# Changing a nanobody against a bacterial DUF1801 domain-containing protein

The target is a bacterial DUF1801 domain-containing protein.

Target sequence: MLKCNTIDEYIEQTPKDVQIILRKVRKLISELAPEASEKMAYGLATFYLNGNLVHFGAMKNHLGFYPSPSGIKAFEKELEGKYMYSKGAIQFPYDQEIPYELIGRITRFRIKENRSKD

Starting nanobody, numbered sequentially along the chain: QVQLVESGGGLVQAGGSLRLSCAASGFTVSDYQMGWYRQAPGKQRELVAAINSDGRASYADFVKGRFTISRGNAKNTVYLQMNSLSVEDTAVYYCATAIDSGPLHFSNFYWGQGTQVTVSS

Structure prediction before any mutation:
Amino acid sequence: MLKCNTIDEYIEQTPKDVQIILRKVRKLISELAPEASEKMAYGLATFYLNGNLVHFGAMKNHLGFYPSPSGIKAFEKELEGKYMYSKGAIQFPYDQEIPYELIGRITRFRIKENRSKD
Amino acid sequence: QVQLVESGGGLVQAGGSLRLSCAASGFTVSDYQMGWYRQAPGKQRELVAAINSDGRASYADFVKGRFTISRGNAKNTVYLQMNSLSVEDTAVYYCATAIDSGPLHFSNFYWGQGTQVTVSS
């Protein structure tokens, strides 16, 4: 994959069926946080709102979603038994229904956290 | 260098049992979530079981108490004990881990090469 400066460029380099998923995730996050800015960071699509908000990216067989360790910890009981995750990342397989509603709830949690920083 | 090597697959009669092993190198299995996925012909890869760094296990609904994930920390190995096997359990089984790295805890997911489990009727 070539180096990408924008989320648009990043998405365009992915397979077409993955592009559909990535565009839905991007649209969802942008609607929840219209004041957030977009950038590429760490090779991932990144939303920024008073700090890094969330990241996401296309992996071989899954969407990687990166809502910070606090986002993972807050939603851990909903992830157990359904998805693999680390301290900072959740694996959402492409071939299963992507849980956009869950992604939205985790993103709202992160928005609240970032807005309360001072 | 992270490596995951599965073993223990094979042919087994319906109702039988198998124990899968996943030998890990390049990291300590108790530091990260470890899991087993499976992929049957023509189907999507699906989570079977996971064990968290604190030792809590979780299972997909279809397991229905038949499988147990565990780890042997001295051997740096993760196991999947599979009991009461049926034809629907026929699949390639993959060991997987999610390893955090760097200051922001970005992670990489790693997979083994898989081990075939075939359940005959």
């Amino acid at each position: 994959m070539l180096k990408c400066n924008t989320i648009d460029e990043y998405i365009e380099q992915t397979p077409k069926d993955v592009q559909i998923i990535l565009r839905k995730v991007r649209k969802l996050i942008s609607e929840l946080a219209p004041e957030a800015s977009e950038k590429m960071a760490y090779g991932l699509a990144t939303f920024y709102l008073n700090g890094n908000l969330v990241h996401f990216g296309a992996m071989k067989n899954h969407l990687g979603f990166y809502p910070s360790p606090s986002g993972i910890k807050a939603f851990e009981k909903e992830l157990e038994g359904k998805y693999m995750y680390s301290k900072g990342a959740i694996q959402f397989p492409y071939d299963q229904e992507i849980p956009y509603e869950l992604i939205g709830r985790i993103t709202r949690f992160r928005i609240k956290e970032n807005r309360s920083k001072d | 260098q992270v490596q995951l090597v599965e073993s223990g697959g094979g042919l087994v009669q319906a109702g039988g049992s198998l124990r899968l092993s996943c030998a890990a190198s390049g990291f300590t299995v108790s530091d990260y979530q470890m899991g087993w996925y499976r992929q049957a012909p023509g189907k999507q890869r699906e989570l079977v079981a996971a064990i968290n760094s604190d030792g809590r296990a979780s299972y997909a609904d279809f397991v229905k108490g038949r499988f147990t994930i565990s780890r042997g920390n001295a051997k740096n190995t993760v196991y999947l004990q599979m009991n009461s096997l049926s034809v629907e359990d026929t699949a390639v089984y993959y060991c997987a881990t999610a390893i955090d790295s760097g200051p922001l805890h970005f992670s990489n997911f790693y997979w083994g090469q898989g081990t075939q489990v075939t359940v005959s009727s």

Every structure and outcome here is a model's prediction, not an experimental result.

1. The first mutant has asparagine in place of Arg56, in the binder's CDR2. Its predicted binding strength seems lower than that of the starting design, which remains the incumbent. Arg56 forms salt bridges with the target's Glu76 and Glu80, which a short, neutral amide cannot do. That loss is a likely cause, though the mutant cannot be placed reliably on the target.

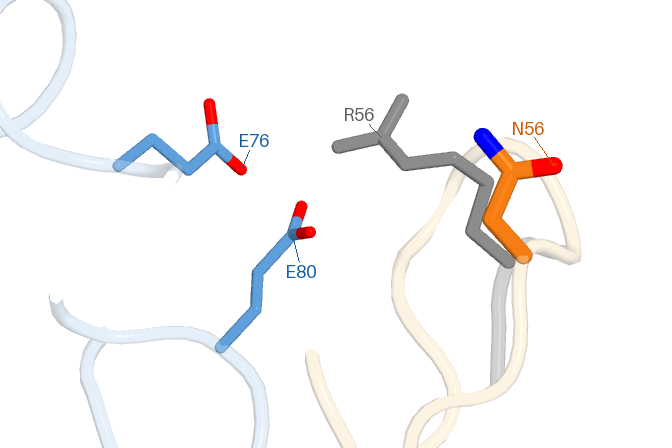
Asparagine (orange) in place of binder Arg56 (gray), with target Glu76 and Glu80 (blue). Dashes in these pictures mark polar contacts in a single prediction; the discussion ignores those that don't recur across predictions.

2. With valine in place of Gln33, in CDR1, the nanobody is predicted to bind less strongly than the incumbent. Gln33 rests against target Met84 and Tyr85 and hydrogen-bonds to the Tyr85 backbone. No dependable structure emerges for the mutant, but valine presumably lacks the reach and polar tip needed here.

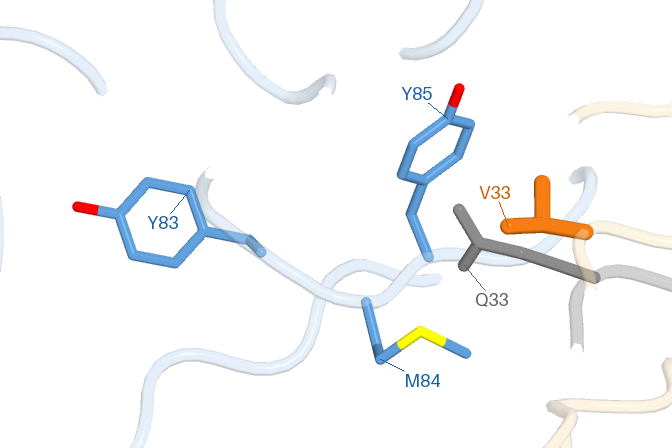
Valine in place of binder Gln33, with target Tyr83, Met84 and Tyr85.

3. Checked in silico, aspartate in place of Asn52 (CDR2) with histidine in place of Phe109 (CDR3) looks like a downgrade. Asn52 grazes target Glu76, Glu80 and Tyr85, while Phe109 lies against target His62, Met84, Ala89 and Gln91. Aspartate might be repelled by the glutamates and histidine might pack less well, but the mutant's placement is uncertain and either could be responsible.

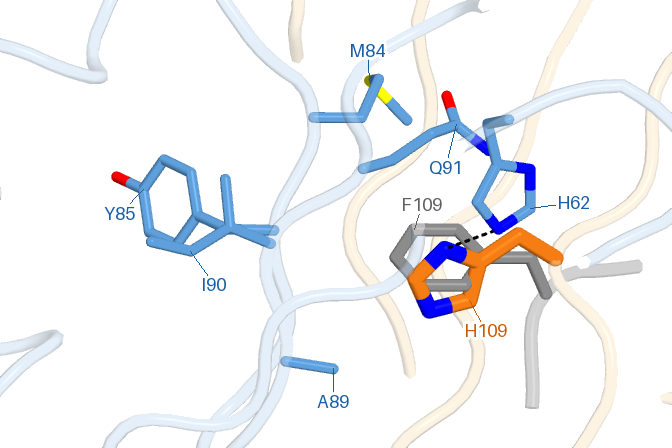
Histidine in place of binder Phe109, with target His62, Met84, Ala89 and Gln91.

4. Computationally, a binder with lysine in place of Asn52 and glutamate in place of Phe106 (CDR3) binds favorably compared with the incumbent. Lys52 gains a salt bridge to target Glu76, plus packing and a hydrogen bond with target Tyr85. Glu106 gives up phenylalanine's packing against target Tyr42, Leu44, His55 and Tyr66, only brushing the tyrosines. Binder Ala98 also meets target Gln91. The gains plausibly outweigh the lost ring, though neither change is tested alone. Both carry forward.

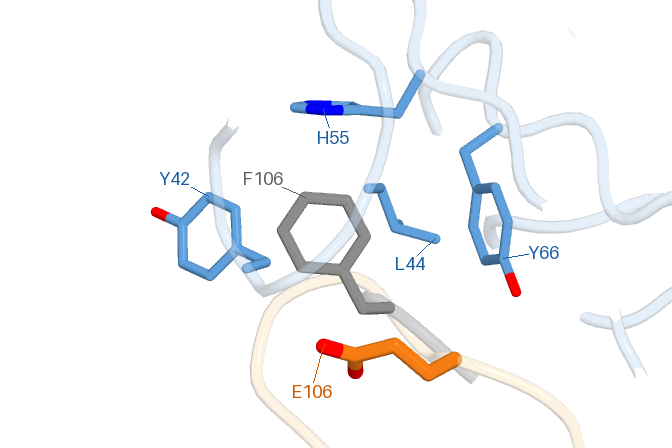
Glutamate in place of binder Phe106, with target Tyr42, Leu44, His55 and Tyr66.

5. Against the new incumbent, the mutant with lysine in place of Ser58 (CDR2) and phenylalanine in place of Glu106 loses heavily on predicted affinity. Ser58 sits against target Glu80, and Glu106 skims target Tyr42 and Tyr66. A positive charge near an acid and a restored ring both sound reasonable, and without a trustworthy mutant structure the loss goes unexplained.

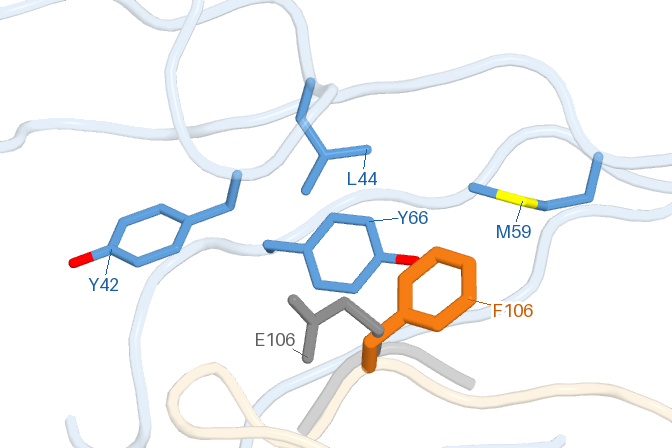
Phenylalanine in place of binder Glu106, with target Tyr42, Leu44, Met59 and Tyr66.

6. Asparagine in place of Ser58 has a roughly neutral influence on predicted binding. It keeps serine's contact with target Glu80 and adds a hydrogen bond to the backbone of target Gly81. Such a bond may gain little if it merely replaces one to water. Ser58 stays.

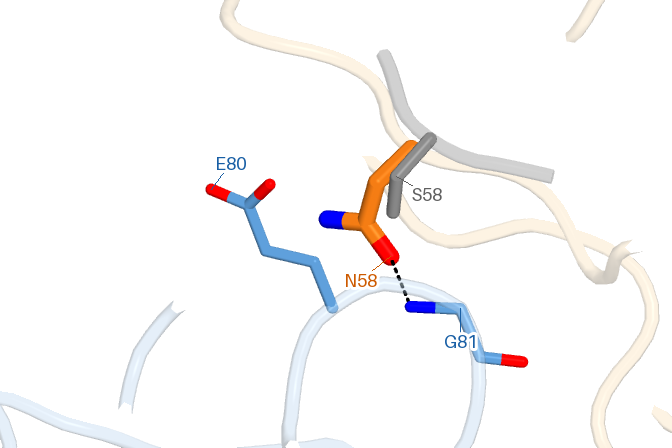
Asparagine in place of binder Ser58, with target Glu80 and Gly81.

7. With glutamate in place of Asp100 and glycine in place of His105, both in CDR3, predicted binding strength seems higher than the incumbent's. Glu100 touches target Ser86, as aspartate does. His105 grazes target Tyr66, and Gly105 grazes target Tyr66, Ser86 and Ala89. Elsewhere, binder Arg45 trades a backbone hydrogen bond to target Gln96 for packing against target Asp95, and binder Arg56 loses its salt bridge to target Glu76. These contacts do not clearly explain the gain. Both changes are kept.

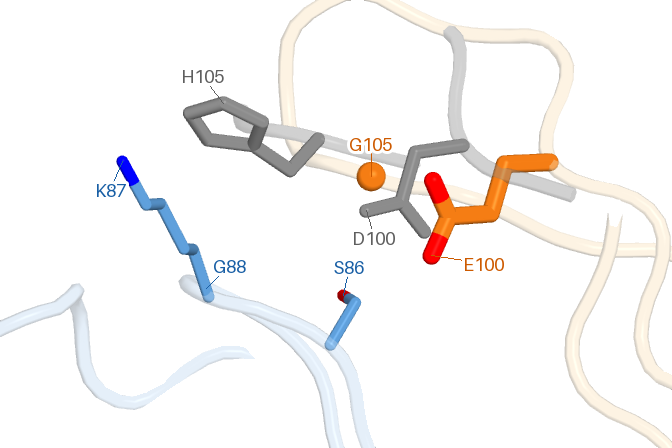
Glycine in place of binder His105 and glutamate in place of Asp100, with target Ser86, Lys87 and Gly88.

8. Assessed for binding, the mutant with glycine in place of Ala96, at the base of CDR3, is expected to hold the target far less strongly than the incumbent. Ala96 makes only marginal contact with target Met84, and the mutant has no well-defined placement. The methyl group may matter more for supporting the loop than for touching the target.

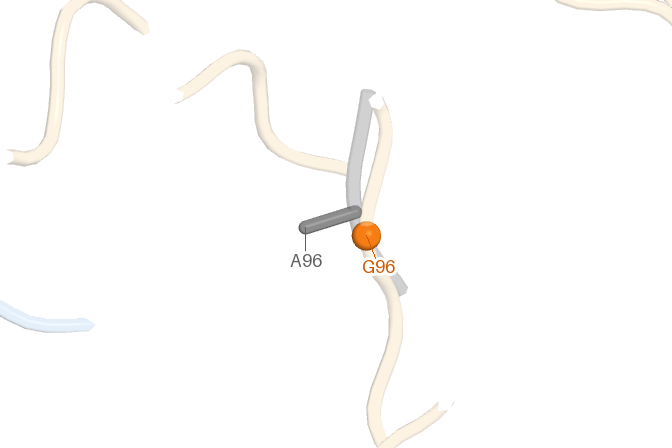
Glycine in place of binder Ala96, with no target residue close enough to draw.

9. In silico, tryptophan in place of Gln33 with valine in place of Gly105 looks like a major downgrade. Gln33 contacts target Met84 and bonds to the target's Tyr85 backbone, while Gly105 skirts target Tyr66, Ser86 and Ala89. Added bulk could crowd either site, but there is no reliable complex to show which.

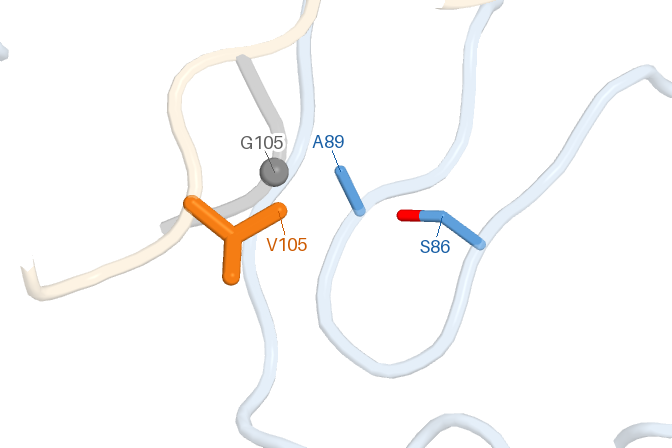
Valine in place of binder Gly105, with target Ser86 and Ala89.

10. As modelled, a binder with asparagine in place of Lys52 and histidine in place of Ala98 (CDR3) binds unfavorably compared with the incumbent. Lys52 lies against target Tyr85 and bonds to its backbone, whereas Asn52 finds no lasting contact. His98 keeps alanine's contact with target Gln91, adds target Met84, Tyr85 and Ser86, and bonds to that same backbone. Binder Arg56 gains a salt bridge to target Glu80, and binder Arg45 shifts its backbone bond from target Asp95 to Gln96. The new contacts may fail to replace lysine, or histidine may carry its own cost.

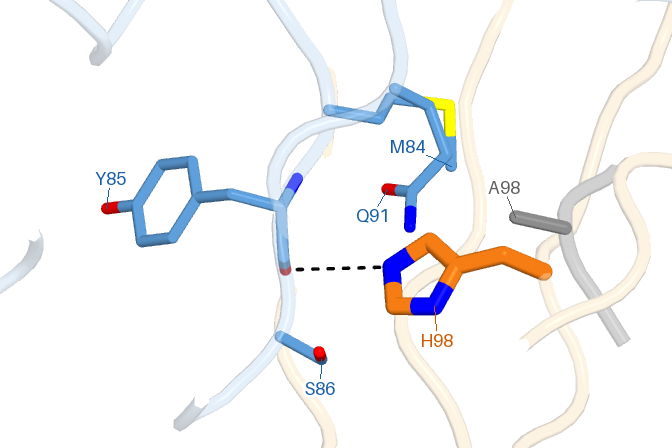
Histidine in place of binder Ala98, with target Met84, Tyr85, Ser86 and Gln91.

11. Against the incumbent, the mutant with alanine in place of Lys52 and tyrosine in place of Gly105 loses by a wide margin on predicted affinity. Alanine cannot supply lysine's hydrogen bond to target Tyr85, and tyrosine puts a large ring where glycine passes target Tyr66, Ser86 and Ala89. Either could hurt, and the mutant's structure is too uncertain to decide.

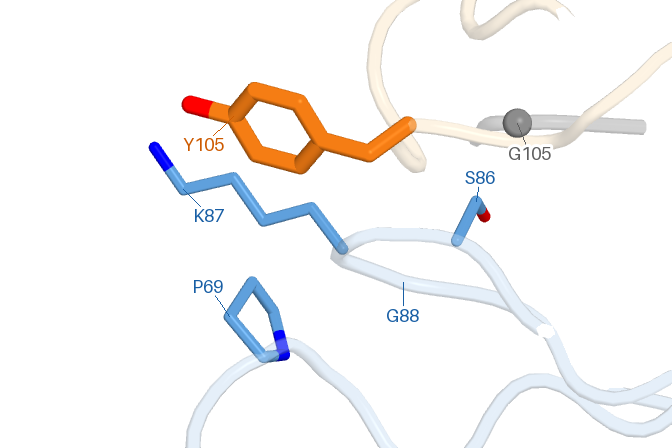
Tyrosine in place of binder Gly105, with target Pro69, Ser86, Lys87 and Gly88.

12. Glycine in place of Ser107, within CDR3, strongly favors predicted binding. Ser107 touches and hydrogen-bonds to target Gln91, whereas glycine only brushes target Met59 and His62. The gains appear elsewhere: binder Glu100 now bonds to Gln91, binder Phe109 reaches target Asn61, and binder Arg56 regains its salt bridge with target Glu76. Removing the side chain probably lets the loop settle so that its neighbors fit better. This mutant becomes the incumbent.

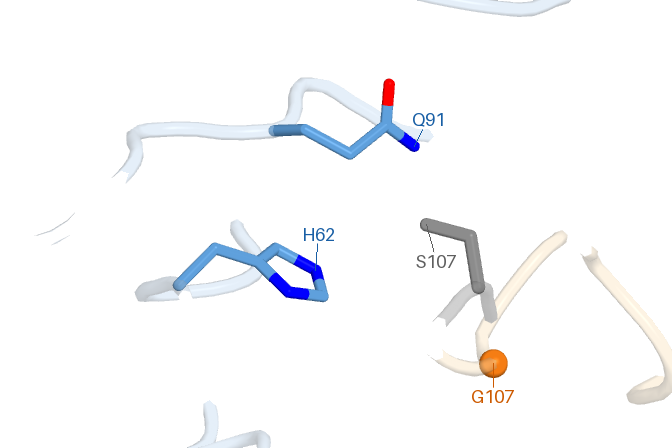
Glycine in place of binder Ser107, with target His62 and Gln91.

13. With glutamate in place of Asn108, also in CDR3, computed binding strength seems higher than the incumbent's. Asparagine lightly touches target Lys60 and His62, and glutamate adds only a similar touch on target Met59. No salt bridge appears, but longer-range attraction to Lys60 could explain the gain. Glu108 carries forward.

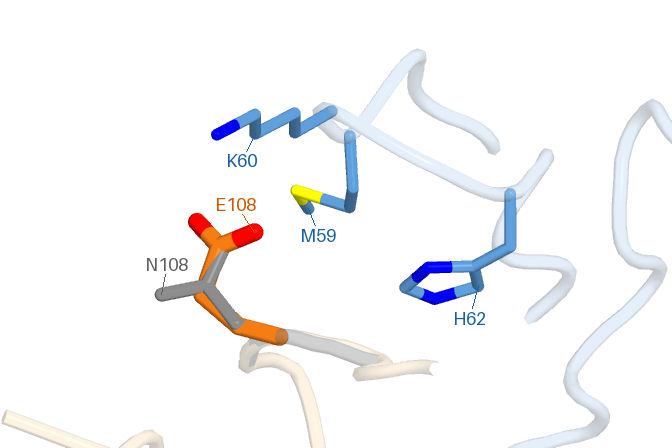
Glutamate in place of binder Asn108, with target Met59, Lys60 and His62.

14. The mutant with aspartate in place of Glu100 and asparagine in place of Glu108 is predicted to bind far less strongly than the incumbent. Glu100 hydrogen-bonds to target Ser86 and Gln91, but the shorter aspartate bonds only to Ser86. Asn108 keeps a faint contact with target His62 and loses those with target Met59 and Lys60. Undoing the previous gain probably explains part of the drop, and the lost Gln91 bond may add to it.

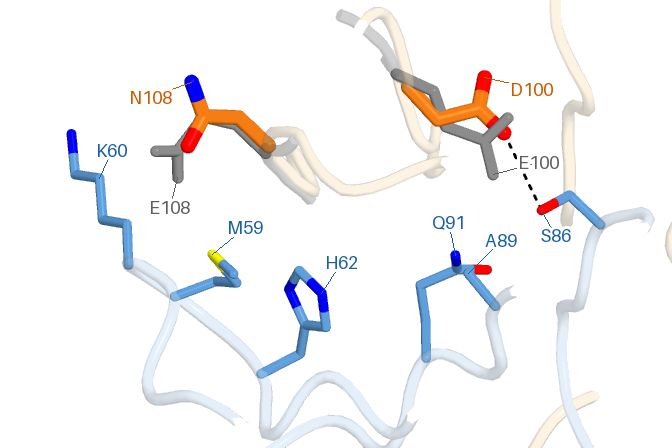
Aspartate in place of binder Glu100 and asparagine in place of Glu108, with target Lys60, His62, Ser86 and Gln91.

15. Checked in silico, valine in place of Gly107 looks like a steep downgrade. Where glycine skims target Met59, His62 and Tyr66, valine presses against target Gln91. Binder Glu100 loses its bonds to target Ser86 and Gln91, and binder Leu104 leaves target Tyr66, although the binder's Gly105 backbone gains a bond to Ser86. Like serine, valine seems to take up room at Gln91 that Glu100 uses better.

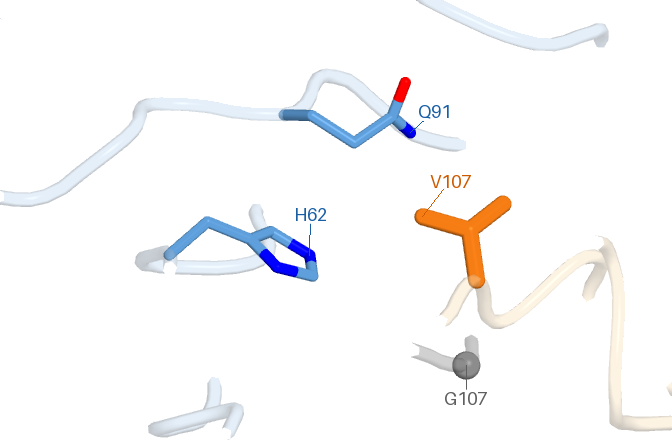
Valine in place of binder Gly107, with target His62 and Gln91.

16. Computationally, the binder with histidine in place of Phe109 binds very unfavorably compared with the incumbent. Phenylalanine nestles among target Asn61, His62, Met84, Gln91 and Pro93. Histidine keeps the backbone hydrogen bond to Asn61 and adds a bond to Gln91, but packs only against His62. Binder Gln33, Ala98 and Glu100 all lose interactions with Gln91. The smaller, polar ring apparently fills this site poorly and disturbs the surrounding network.

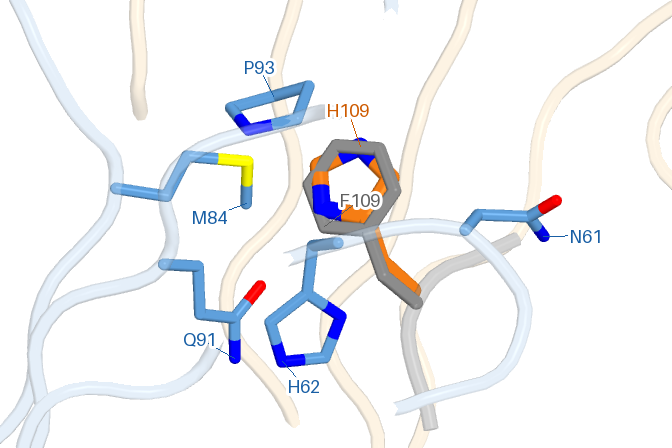
Histidine in place of binder Phe109, with target Asn61, His62, Met84, Gln91 and Pro93.

17. Against the incumbent, the mutant with aspartate in place of Gly35 (CDR1) and tryptophan in place of Glu108 loses badly on predicted affinity. Gly35 just reaches target Met84, and Glu108 sits at the edge of target Met59, Lys60 and His62. A charge beside methionine could be costly, as could a bulky ring replacing the acid near Lys60. With no reliable placement, both remain conjecture.

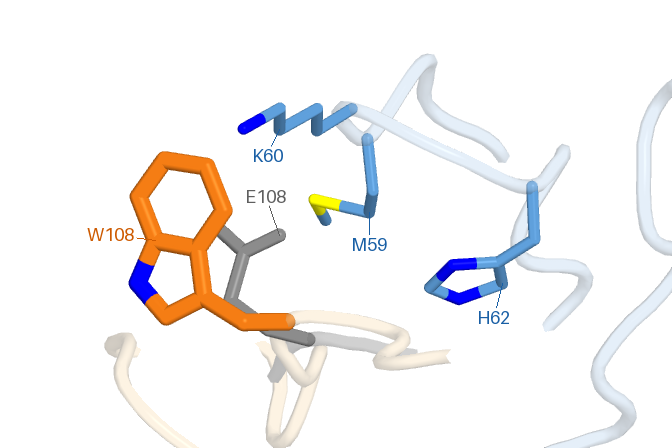
Tryptophan in place of binder Glu108, laid onto the earlier design's pose, with target Met59, Lys60 and His62.

18. Isoleucine in place of Leu104, within CDR3, has essentially no influence on predicted binding. It preserves leucine's packing against target Tyr42, His55 and Tyr66 and adds target Leu44, while binder Gln44 picks up target Gln96. This largely aromatic patch seems to accept either branched hydrocarbon. Leu104 stays.

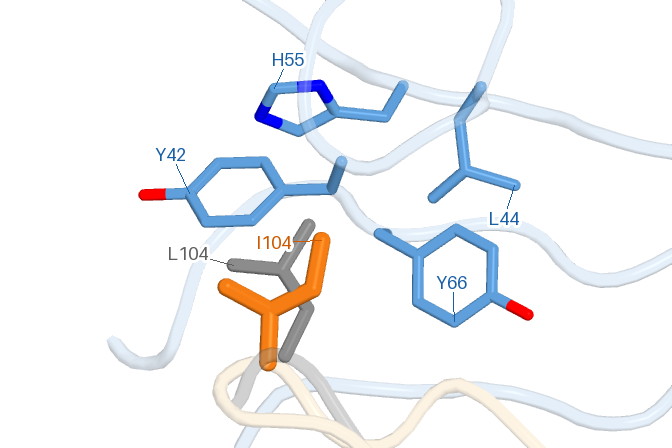
Isoleucine in place of binder Leu104, with target Tyr42, Leu44, His55 and Tyr66.

19. With threonine in place of Glu100 and histidine in place of Leu104, predicted binding strength seems far lower than the incumbent's. Threonine only grazes target Ser86 and Gln91, losing glutamate's hydrogen bonds. His104 touches and bonds to target Tyr42 but gives up target His55 and Tyr66. Binder Gln33 also loses its bond to Gln91, and binder Phe109 its packing against target Asn61. Both changes plausibly contribute.

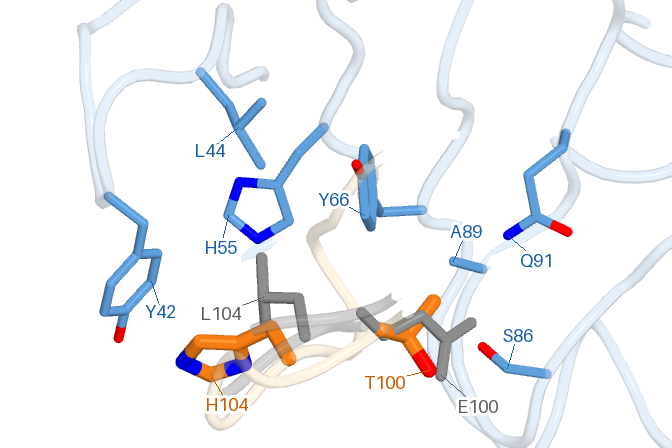
Histidine in place of binder Leu104 and threonine in place of Glu100, with target Tyr42, His55, Tyr66, Ser86 and Gln91.

The best design overall is mutant 13, which carries Lys52, Glu100, Gly105, Glu106, Gly107 and Glu108. It is predicted to bind far better than the starting nanobody, and its interface is modelled with confidence.

Final sequence: QVQLVESGGGLVQAGGSLRLSCAASGFTVSDYQMGWYRQAPGKQRELVAAIKSDGRASYADFVKGRFTISRGNAKNTVYLQMNSLSVEDTAVYYCATAIESGPLGEGEFYWGQGTQVTVSS

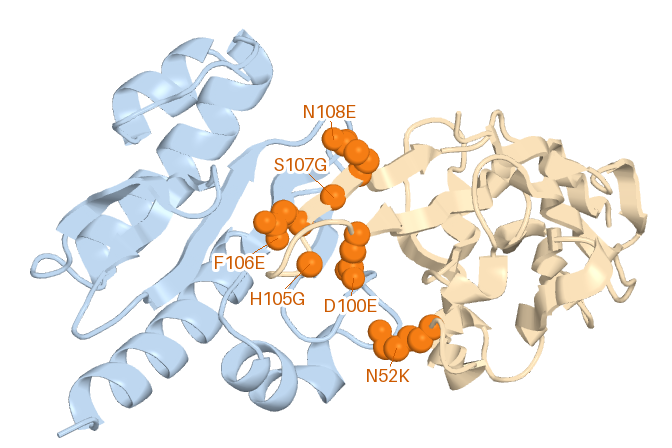
The whole final complex, with the target pale blue, the binder pale orange and the side chains that differ from the start as orange spheres.

The predictions favor a binder that combines nonpolar packing around target Met84 with hydrogen bonds to target Tyr85, Ser86 and Gln91. The clearest preferences come from single changes in the binder: phenylalanine at 109 for packing, glutamine at 33 for polar reach, glycine at 107 apparently to leave room, and glutamate at 108 near target Lys60. Alanine at 96 and arginine at 56 are also worth keeping, though neither is a main contact in the final complex. At 104, leucine or isoleucine suits the patch formed by target Tyr42, His55 and Tyr66.

Paired changes suggest, less firmly, a long acid at binder position 100 to span target Ser86 and Gln91, lysine at 52 against target Tyr85, and glycine at 105. Binder Glu106 ends up against target Tyr66, but its own value is not isolated. The binder's framework residues Tyr37, Gln44, Arg45, Leu47 and Trp111, along with Pro103 in CDR3, also contact the target and remain untested.

The predictions disfavor serine or valine at binder position 107, histidine at 109, valine at 33, asparagine at 56 and glycine at 96. They also argue against adding a local contact at the expense of the hydrogen bonds that neighboring binder residues make to target Gln91.